# Nanobody design against an Fe/B12 periplasmic-binding domain-containing protein from Bacteroidota

Target sequence: MLSEIVSPNPEAPVMVIFGGSPIRRAEVLNLIKSIDADITAYGVLSQEEGLQLLQSLPLVSLVLIGGRYTEDQRFAIKQFIADKLPHTAVTEPGWAYTYNDENIKKDLTKKLAEKMIIRNINNKTK

Starting nanobody, numbered sequentially along its chain: EVQLVESGGGVVQPGGSLRLSCVASRINFRFTMLAWYRQTPGNQRDWLATISISSITHYADSVKGRFTVSRDNAKNTVYLQMNSLRPEDTALYYCRDRHRGYWGQGTLVTVSS

Computed backbone of the complex, before any changes:
């Protein structure tokens, strides 16, 4: 059920992905790998699994809510984050922006840079 | 509160092997990522190995090829198999909950001729 990318750095920041299918979850995890960020990412396939995981994590930098989650599921996930993980950023492909891999990678890159997990675009020289 | 108990330390000759255990309780072990560290007197704790929720492993260069981390979710246990032990592996060995930061009490490994 759970899939993951694990940083060799035991102190790496954590993100969680609420995926809609095993194939799309794996593809989104591969997009995250392509950013070459020093993070640990967990991919779940249901609201229940994802909320259980979030309850076990004291710090989460970023949550991705996949496009197939309903408005009610999305509201519940965001409410939990607001209540229990108030510093966690959220990205919502297909709801906050058009669902495609380029836009997903762009928003992930932006939010990881805002969290100081990767260098800002302005500081990239190579 | 998370409780981590290491065991399996002891005295062994150079070239020998030991298997350490870390039993976790009061935790949802399914979502637990554990790491092994070691400490010599007067020094910081050094990271050795990490095992993820899905049993993906990473190792420090100093132990890669000699140490193997594994997990048994049915027993809420993580193991550290240590082979080809050297005198410089003598240390107090700890397991740590990666996300919550809790430490075990440690188990002593002594490698001496």
């Amino acid at each position: 059920m759970l899939s993951e990318i694990v940083s060799p750095n035991p102190e790496a920041p954590v993100m969680v992905i609420f995926g809609g299918s095993p194939i799309r979850r794996a593809e989104v995890l591969n997009l995250i790998k392509s950013i070459d960020a020093d993070i640990t990412a967990y991919g779940v396939l249901s609201q229940e699994e994802g909320l259980q995981l979030l309850q076990s994590l004291p710090l989460v930098s970023l949550v991705l809510i996949g496009g197939r989650y309903t408005e009610d599921q999305r509201f519940a996930i965001k409410q939990f984050i607001a209540d229990k993980l108030p510093h966690t950023a959220v990205t919502e492909p297909g709801w906050a922006y058009t669902y495609n891999d380029e836009n997903i990678k762009k928003d992930l890159t932006k939010k990881l840079a805002e969290k100081m997990i990767i260098r800002n675009i302005n500081n990239k020289t190579k | 509160e998370v409780q981590l108990v290491e065991s399996g330390g002891g005295v062994v000759q150079p070239g020998g092997s030991l298997r350490l255990s870390c039993v976790a309780s009061r935790i949802n072990f399914r979502f637990t990522m554990l790491a092994w560290y070691r400490q010599t007197p007067g020094n910081q704790r050094d990271w050795l190995a990490t095992i993820s929720i899905s049993s993906i492993t990473h190792y420090a260069d100093s132990v890669k090829g000699r140490f193997t981390v594994s997990r048994d979710n049915a027993k809420n246990t993580v193991y550290l198999q240590m082979n080809s032990l050297r005198p410089e592996d003598t240390a107090l060995y700890y397991c740590r909950d990666r996300h919550r930061g809790y430490w075990g009490q440690g188990t002593l490994v002594t490698v001496s001729s």

Nothing was tested at the bench, so all structures and binding effects here are computed predictions.

## CDR1 and CDR2 at the target's helix and N-terminal strand

Round 1 introduced Phe31 to Met and Ser52 to Asp into the starting nanobody, the initial reference, for a predicted loss in binding. In CDR1, Phe31 had rested against the target's helical Gln52 and Leu53. In CDR2, Ser52 had hydrogen-bonded to the target's Glu4 and touched Val6. The variant could not be placed reliably, but Asp might be repelled by Glu4.

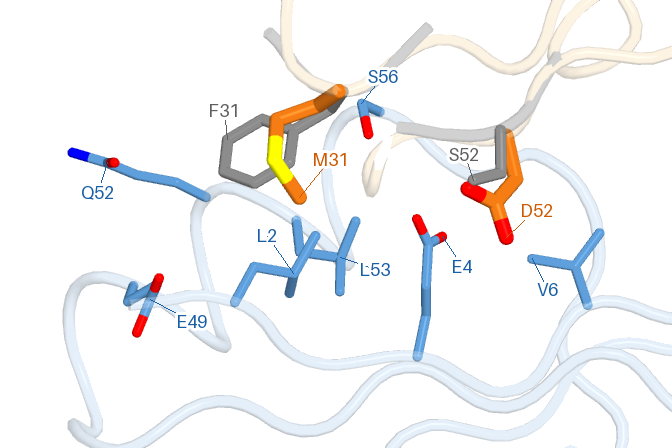
Phe31 to Met and Ser52 to Asp overlaid on the earlier pose near target Glu4, Gln52 and Leu53, with old side chains gray, new ones orange and target residues blue. Here and below, any dashes link polar atoms that lie close in one sampled model; a bond that most other predictions lack is treated as absent in the text.

In round 2, the variant with Ser52 to Ile and Ser55 to Asp was predicted to associate less readily than the reference, which was kept. Its pose was uncertain. Ile lacks the hydroxyl that Ser52 offered the target's Glu4, and Asp55 added negative charge where serine had only grazed that glutamate.

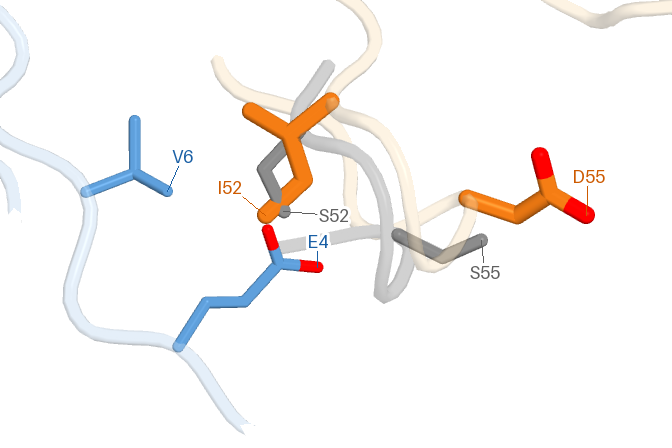
Ser52 to Ile and Ser55 to Asp beside target Glu4 and Val6.

In round 3, Arg30 to Leu and Ile53 to Arg left predicted binding about unchanged, and neither was adopted. Arg30 had formed a salt bridge with the target's Glu49, while Ile53 had lain against Leu2 and Tyr42. With no dependable pose, the contacts could not explain why these losses were tolerated.

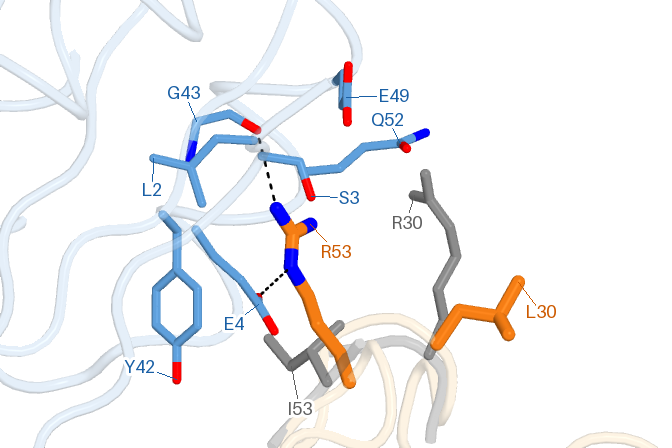
Arg30 to Leu and Ile53 to Arg near target Leu2, Tyr42 and Glu49.

The round 4 form, with Phe31 to Tyr and Ser54 to Trp, was predicted to grip the target more tightly and became the reference. Tyr31 stayed against the target's Gln52 and Leu53 and added a backbone hydrogen bond to Ser56. Trp54 traded serine's hydrogen bonding to Glu4 for packing against Glu4 and Glu49.

The pose also shifted. The binder's Asn28, Met33 and Arg98 found new partners in the target's Gln52, Tyr42 and Ser7, respectively, while the Arg30 salt bridge and some packing by Trp47 and Ser52 disappeared. The gain may have come from this rearrangement as much as from either side chain.

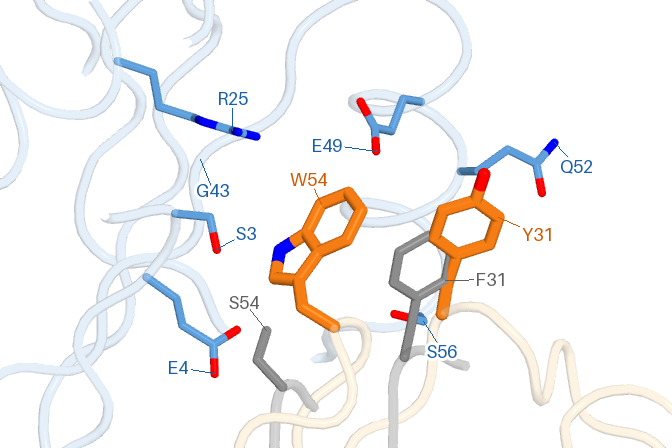
Phe31 to Tyr and Ser54 to Trp among target Glu4, Glu49, Gln52 and Ser56.

Round 5, Tyr31 to Phe with Ile53 to Met, amounted to a predicted improvement, and both were carried forward. Phe31 kept the ring's contacts and the backbone bond to the target's Ser56, and also reached Glu49, so the tyrosine hydroxyl appeared dispensable. Ile53 had only brushed the target's Leu53 in the shifted pose, whereas the longer, flexible Met settled against it. The Arg30 salt bridge returned too.

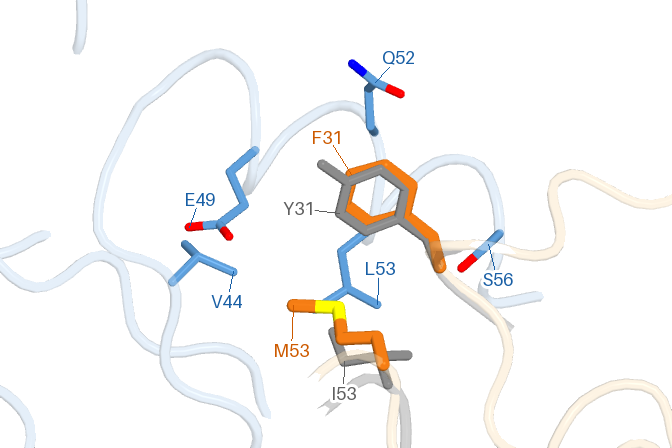
Tyr31 to Phe and Ile53 to Met at target Glu49, Gln52, Leu53 and Ser56.

Introduced into the reference in round 6, Ser52 to Thr and Ile56 to Leu produced a predicted loss in binding and were dropped. Thr52 kept the hydrogen bond to the target's Glu4 and added packing there, while Leu56 leaned on Glu4 as Ile had. These similar contacts did not account for the loss.

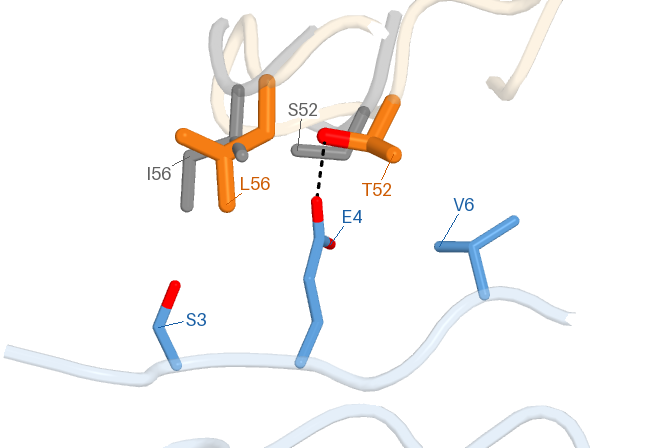
Ser52 to Thr and Ile56 to Leu near target Ser3, Glu4 and Val6.

## CDR3 and its neighbours at the target's Ser7 to Glu11 loop and Tyr42

In round 7, the variant with Phe31 to His and Arg98 to Lys was predicted to associate far less readily than the reference. No trustworthy pose emerged. His offered the target's helix a smaller, more polar ring. In CDR3, Arg98 had hydrogen-bonded to the target's Thr40 and the backbone of Ser7 and Asn9, a spread that lysine's single amino group might not span.

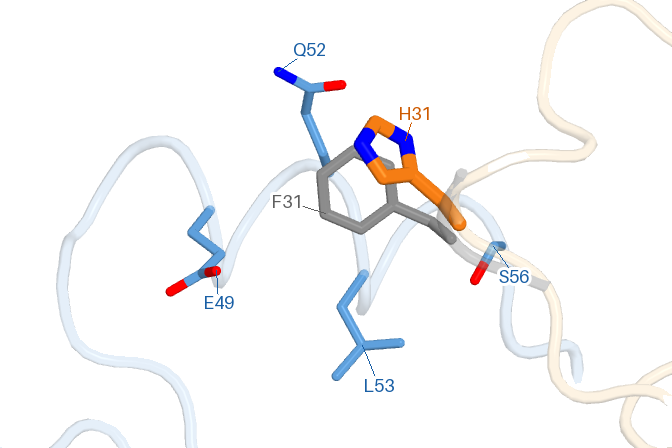
Phe31 to His overlaid on the earlier pose beside target Glu49, Gln52, Leu53 and Ser56.

In round 8, Phe31 to Tyr and Arg98 to Lys greatly weakened predicted binding, again without a reliable pose, and the reference stood. Tyr31 had fitted the target's helix in round 4, so suspicion fell on the recurring Lys98, though it was never tried alone.

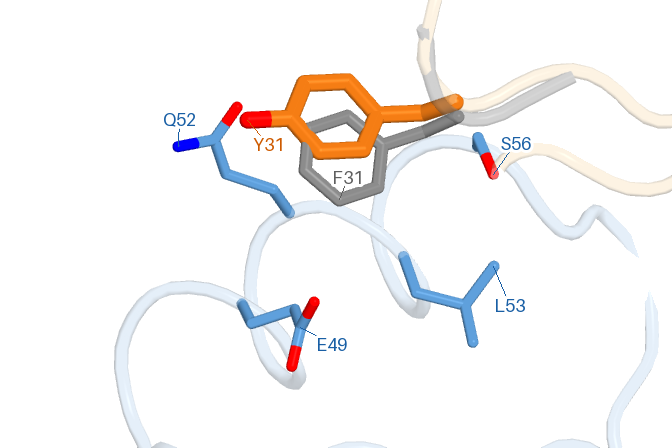
Phe31 to Tyr overlaid on the earlier pose beside target Gln52, Leu53 and Ser56.

The round 9 form, with Trp54 to Ser and His99 to Pro, was predicted to grip far less tightly and was discarded. Its placement was unresolved. Trp54 had by then only skimmed the target, whereas His99 had hydrogen-bonded to the target's Tyr42 and nestled against it and Leu57. Proline could not supply that side-chain bond and may have distorted CDR3.

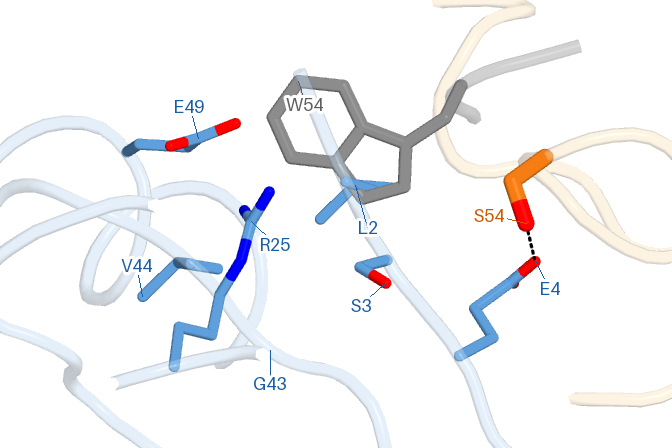
Trp54 to Ser near target Glu4, Arg25, Val44 and Glu49.

Round 10, Trp54 to Arg with Arg98 to Gln, amounted to a large predicted improvement and set a new reference. In place of tryptophan's glancing contacts, Arg54 lay along the target's Met1 and Glu4, hydrogen-bonded to the Leu2 backbone, and bonded to Glu4 through its own backbone. A long, positive side chain plausibly suited this acidic spot. Gln98 gave up arginine's partners, instead resting on the target's Pro10 and hydrogen-bonding to its backbone and to Glu11.

The pose moved again, bringing the binder's Trp47 onto Pro10, Ser52 onto Val6 and Met53 onto Leu2, while Met33 left Tyr42 and Ile56 left Glu4. The two substitutions could not be credited separately.

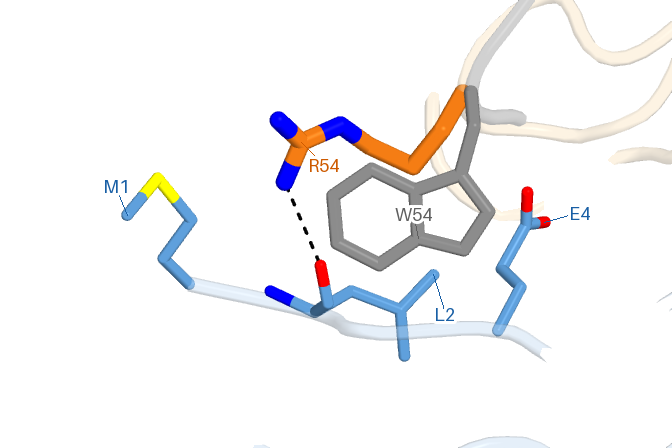
Trp54 to Arg beside target Met1, Leu2 and Glu4, with the old binder overlaid on the new pose.

Introduced into the reference in round 11, Gln98 to Arg and His99 to Phe produced a large predicted loss and were not kept. Arg98 bonded to the backbone of the target's Pro10 and Ala12 but lacked glutamine's hydrogen bond to Glu11. Phe99 still met the target's Tyr42 and Leu57 and reached Pro58, yet could not hydrogen-bond to Tyr42. Backbone bonds from Phe31 to the target's Ser56 and from Met53 to Glu4 vanished too, suggesting a wider disturbance.

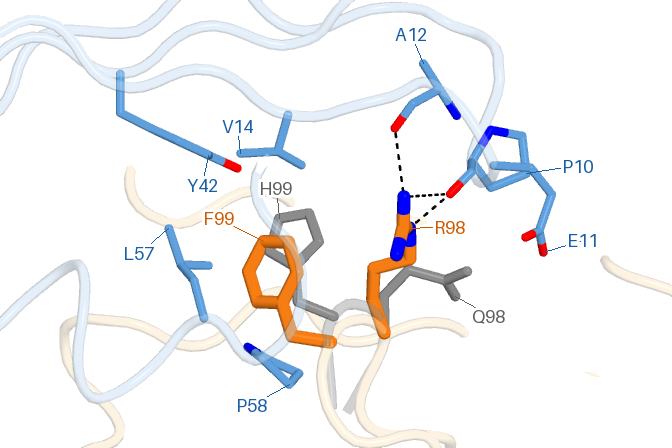
Gln98 to Arg and His99 to Phe among target Pro10, Glu11, Tyr42 and Leu57.

In round 12, the variant with Arg54 to Leu and Gln98 to Arg was predicted to associate far less readily than the reference. Leu54 touched the target's Leu2, Ser3 and Glu4 without arginine's hydrogen bonding. Arg98 turned back to the Ser7 and Asn9 backbone, and the binder's Trp47 and Ser52 lost their packing on Pro10 and Val6. Arg98 had now featured in successive large losses, which hinted that it suited the newer pose poorly.

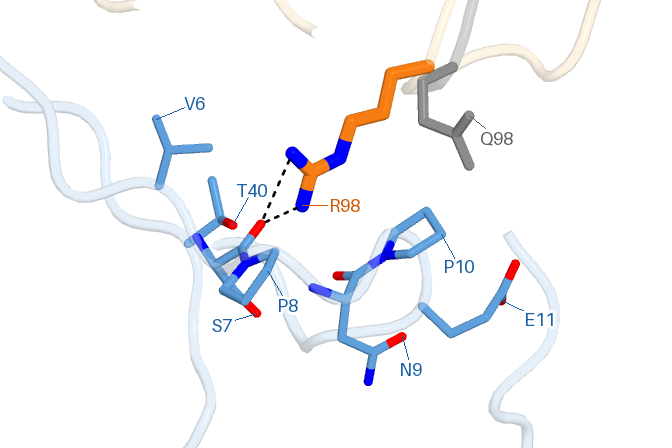
Gln98 to Arg beside target Ser7, Asn9, Pro10 and Glu11.

In round 13, Arg30 to Tyr and Gln98 to Val left predicted binding essentially unchanged, and the reference was retained. Position 30 was marginal to the interface with either residue. Val98 stayed against the target's Pro10 without glutamine's hydrogen bonds, and Arg54 gained packing on the target's Leu2. Those bonds therefore seemed expendable, unless other changes compensated.

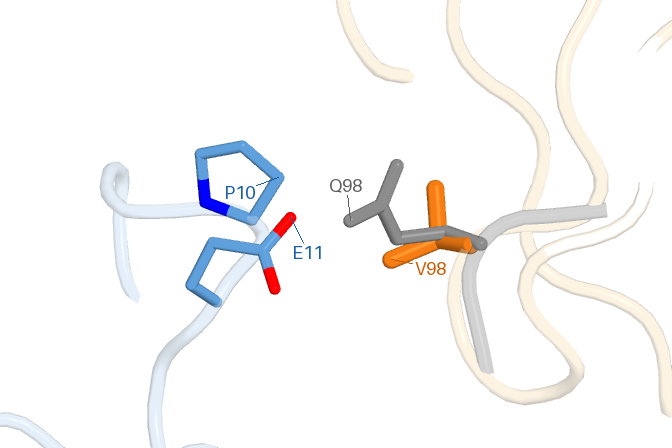
Gln98 to Val beside target Pro10 and Glu11.

## Contacts around the target's Glu4, Val6 and Pro8, and along its flanks

The round 14 form, with Ser52 to Ile and Arg54 to Gln, was predicted to grip far less tightly and was set aside. No pose was dependable, but the pair removed both a hydroxyl and a positive charge from beside the target's Glu4, probably leaving it poorly partnered.

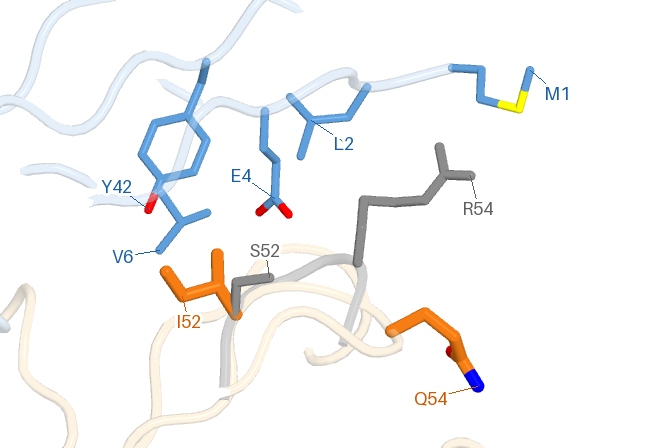
Ser52 to Ile and Arg54 to Gln overlaid on the earlier pose near target Met1, Leu2, Glu4 and Val6.

Round 15, Thr50 to Ala with His58 to Leu, both in CDR2, amounted to a large predicted setback, so the reference held. Thr50 had only grazed the target's Pro10, while His58 had covered Val6 and Pro8. A flat ring may fit there better than branched leucine, although the variant's uncertain pose left this open.

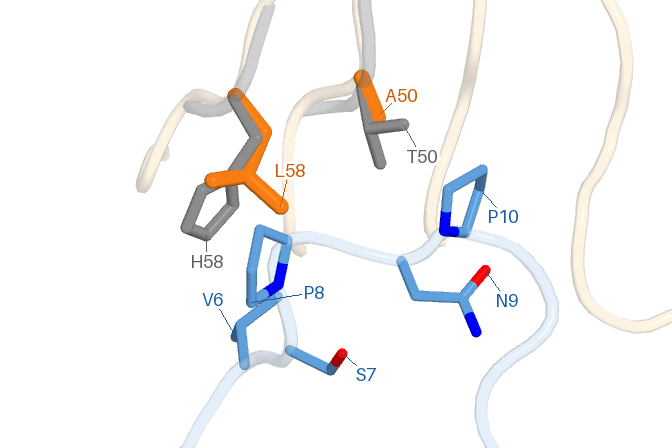
Thr50 to Ala and His58 to Leu overlaid on the earlier pose near target Val6, Pro8 and Pro10.

Introduced into the reference in round 16, Phe31 to Leu and Arg96 to His produced a large predicted loss and were dropped. The complex could not be modelled with confidence. Leu offered the target's helix less surface than Phe, and the shorter, mostly neutral His was unlikely to preserve the salt bridge from Arg96 in CDR3 to the target's Glu11.

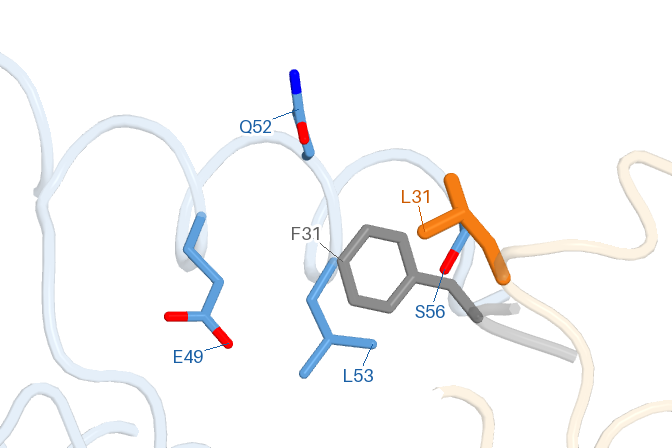
Phe31 to Leu beside target Glu49, Gln52, Leu53 and Ser56.

In round 17, the variant with Ser52 to Asp and His99 to Val was predicted to associate far less readily than the reference. It too lacked a reliable pose. Asp52 would again put a negative charge by the target's Glu4, and Val99 could offer Tyr42 neither histidine's ring nor its hydrogen bond.

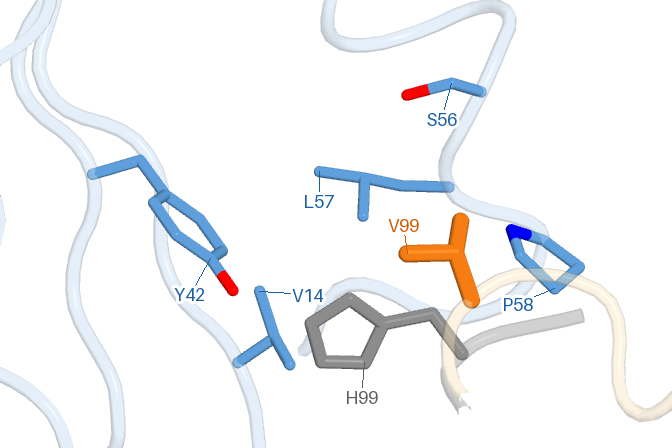
His99 to Val overlaid on the earlier pose near target Tyr42, Leu57 and Pro58.

## The whole interface

The best design was the round 10 reference, which differed from the start by Ile53 to Met, Ser54 to Arg and Arg98 to Gln. It was predicted to bind far better, with a confidently modelled interface.

Final sequence: EVQLVESGGGVVQPGGSLRLSCVASRINFRFTMLAWYRQTPGNQRDWLATISMRSITHYADSVKGRFTVSRDNAKNTVYLQMNSLRPEDTALYYCRDQHRGYWGQGTLVTVSS

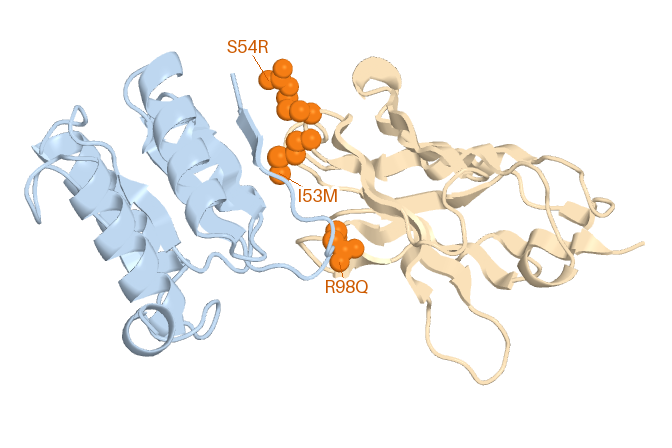
The final complex, with the target pale blue, the binder pale orange and the substituted side chains as orange spheres.

Because substitutions came in pairs, preferences at individual positions remained inferences. At the target's N-terminal stretch, the predictions favored a small hydroxyl at binder position 52 and a long, positive side chain at 54, both beside Glu4. They also favored flexible, hydrophobic Met53 against Leu2, Tyr42 and Leu53, with Ile56 and His58 covering Val6 and Pro8. The target's helix was best met by an aromatic ring at binder position 31.

At the target's Pro10 and Glu11, the predictions favored framework Trp47 for packing, Arg96 for a salt bridge, and an uncharged Gln or Val at 98. The binder's His99 supplied both a ring and a hydrogen bond for the target's Tyr42, while Arg100 held on to Ser56 and Pro58.

The substitutions to avoid, on these predictions, were acidic or branched residues at binder position 52, Met, His or Leu at 31, and Lys or a return to Arg at 98. Every variant that gave up Arg54, His58, Arg96 or His99 was also predicted to bind far more weakly.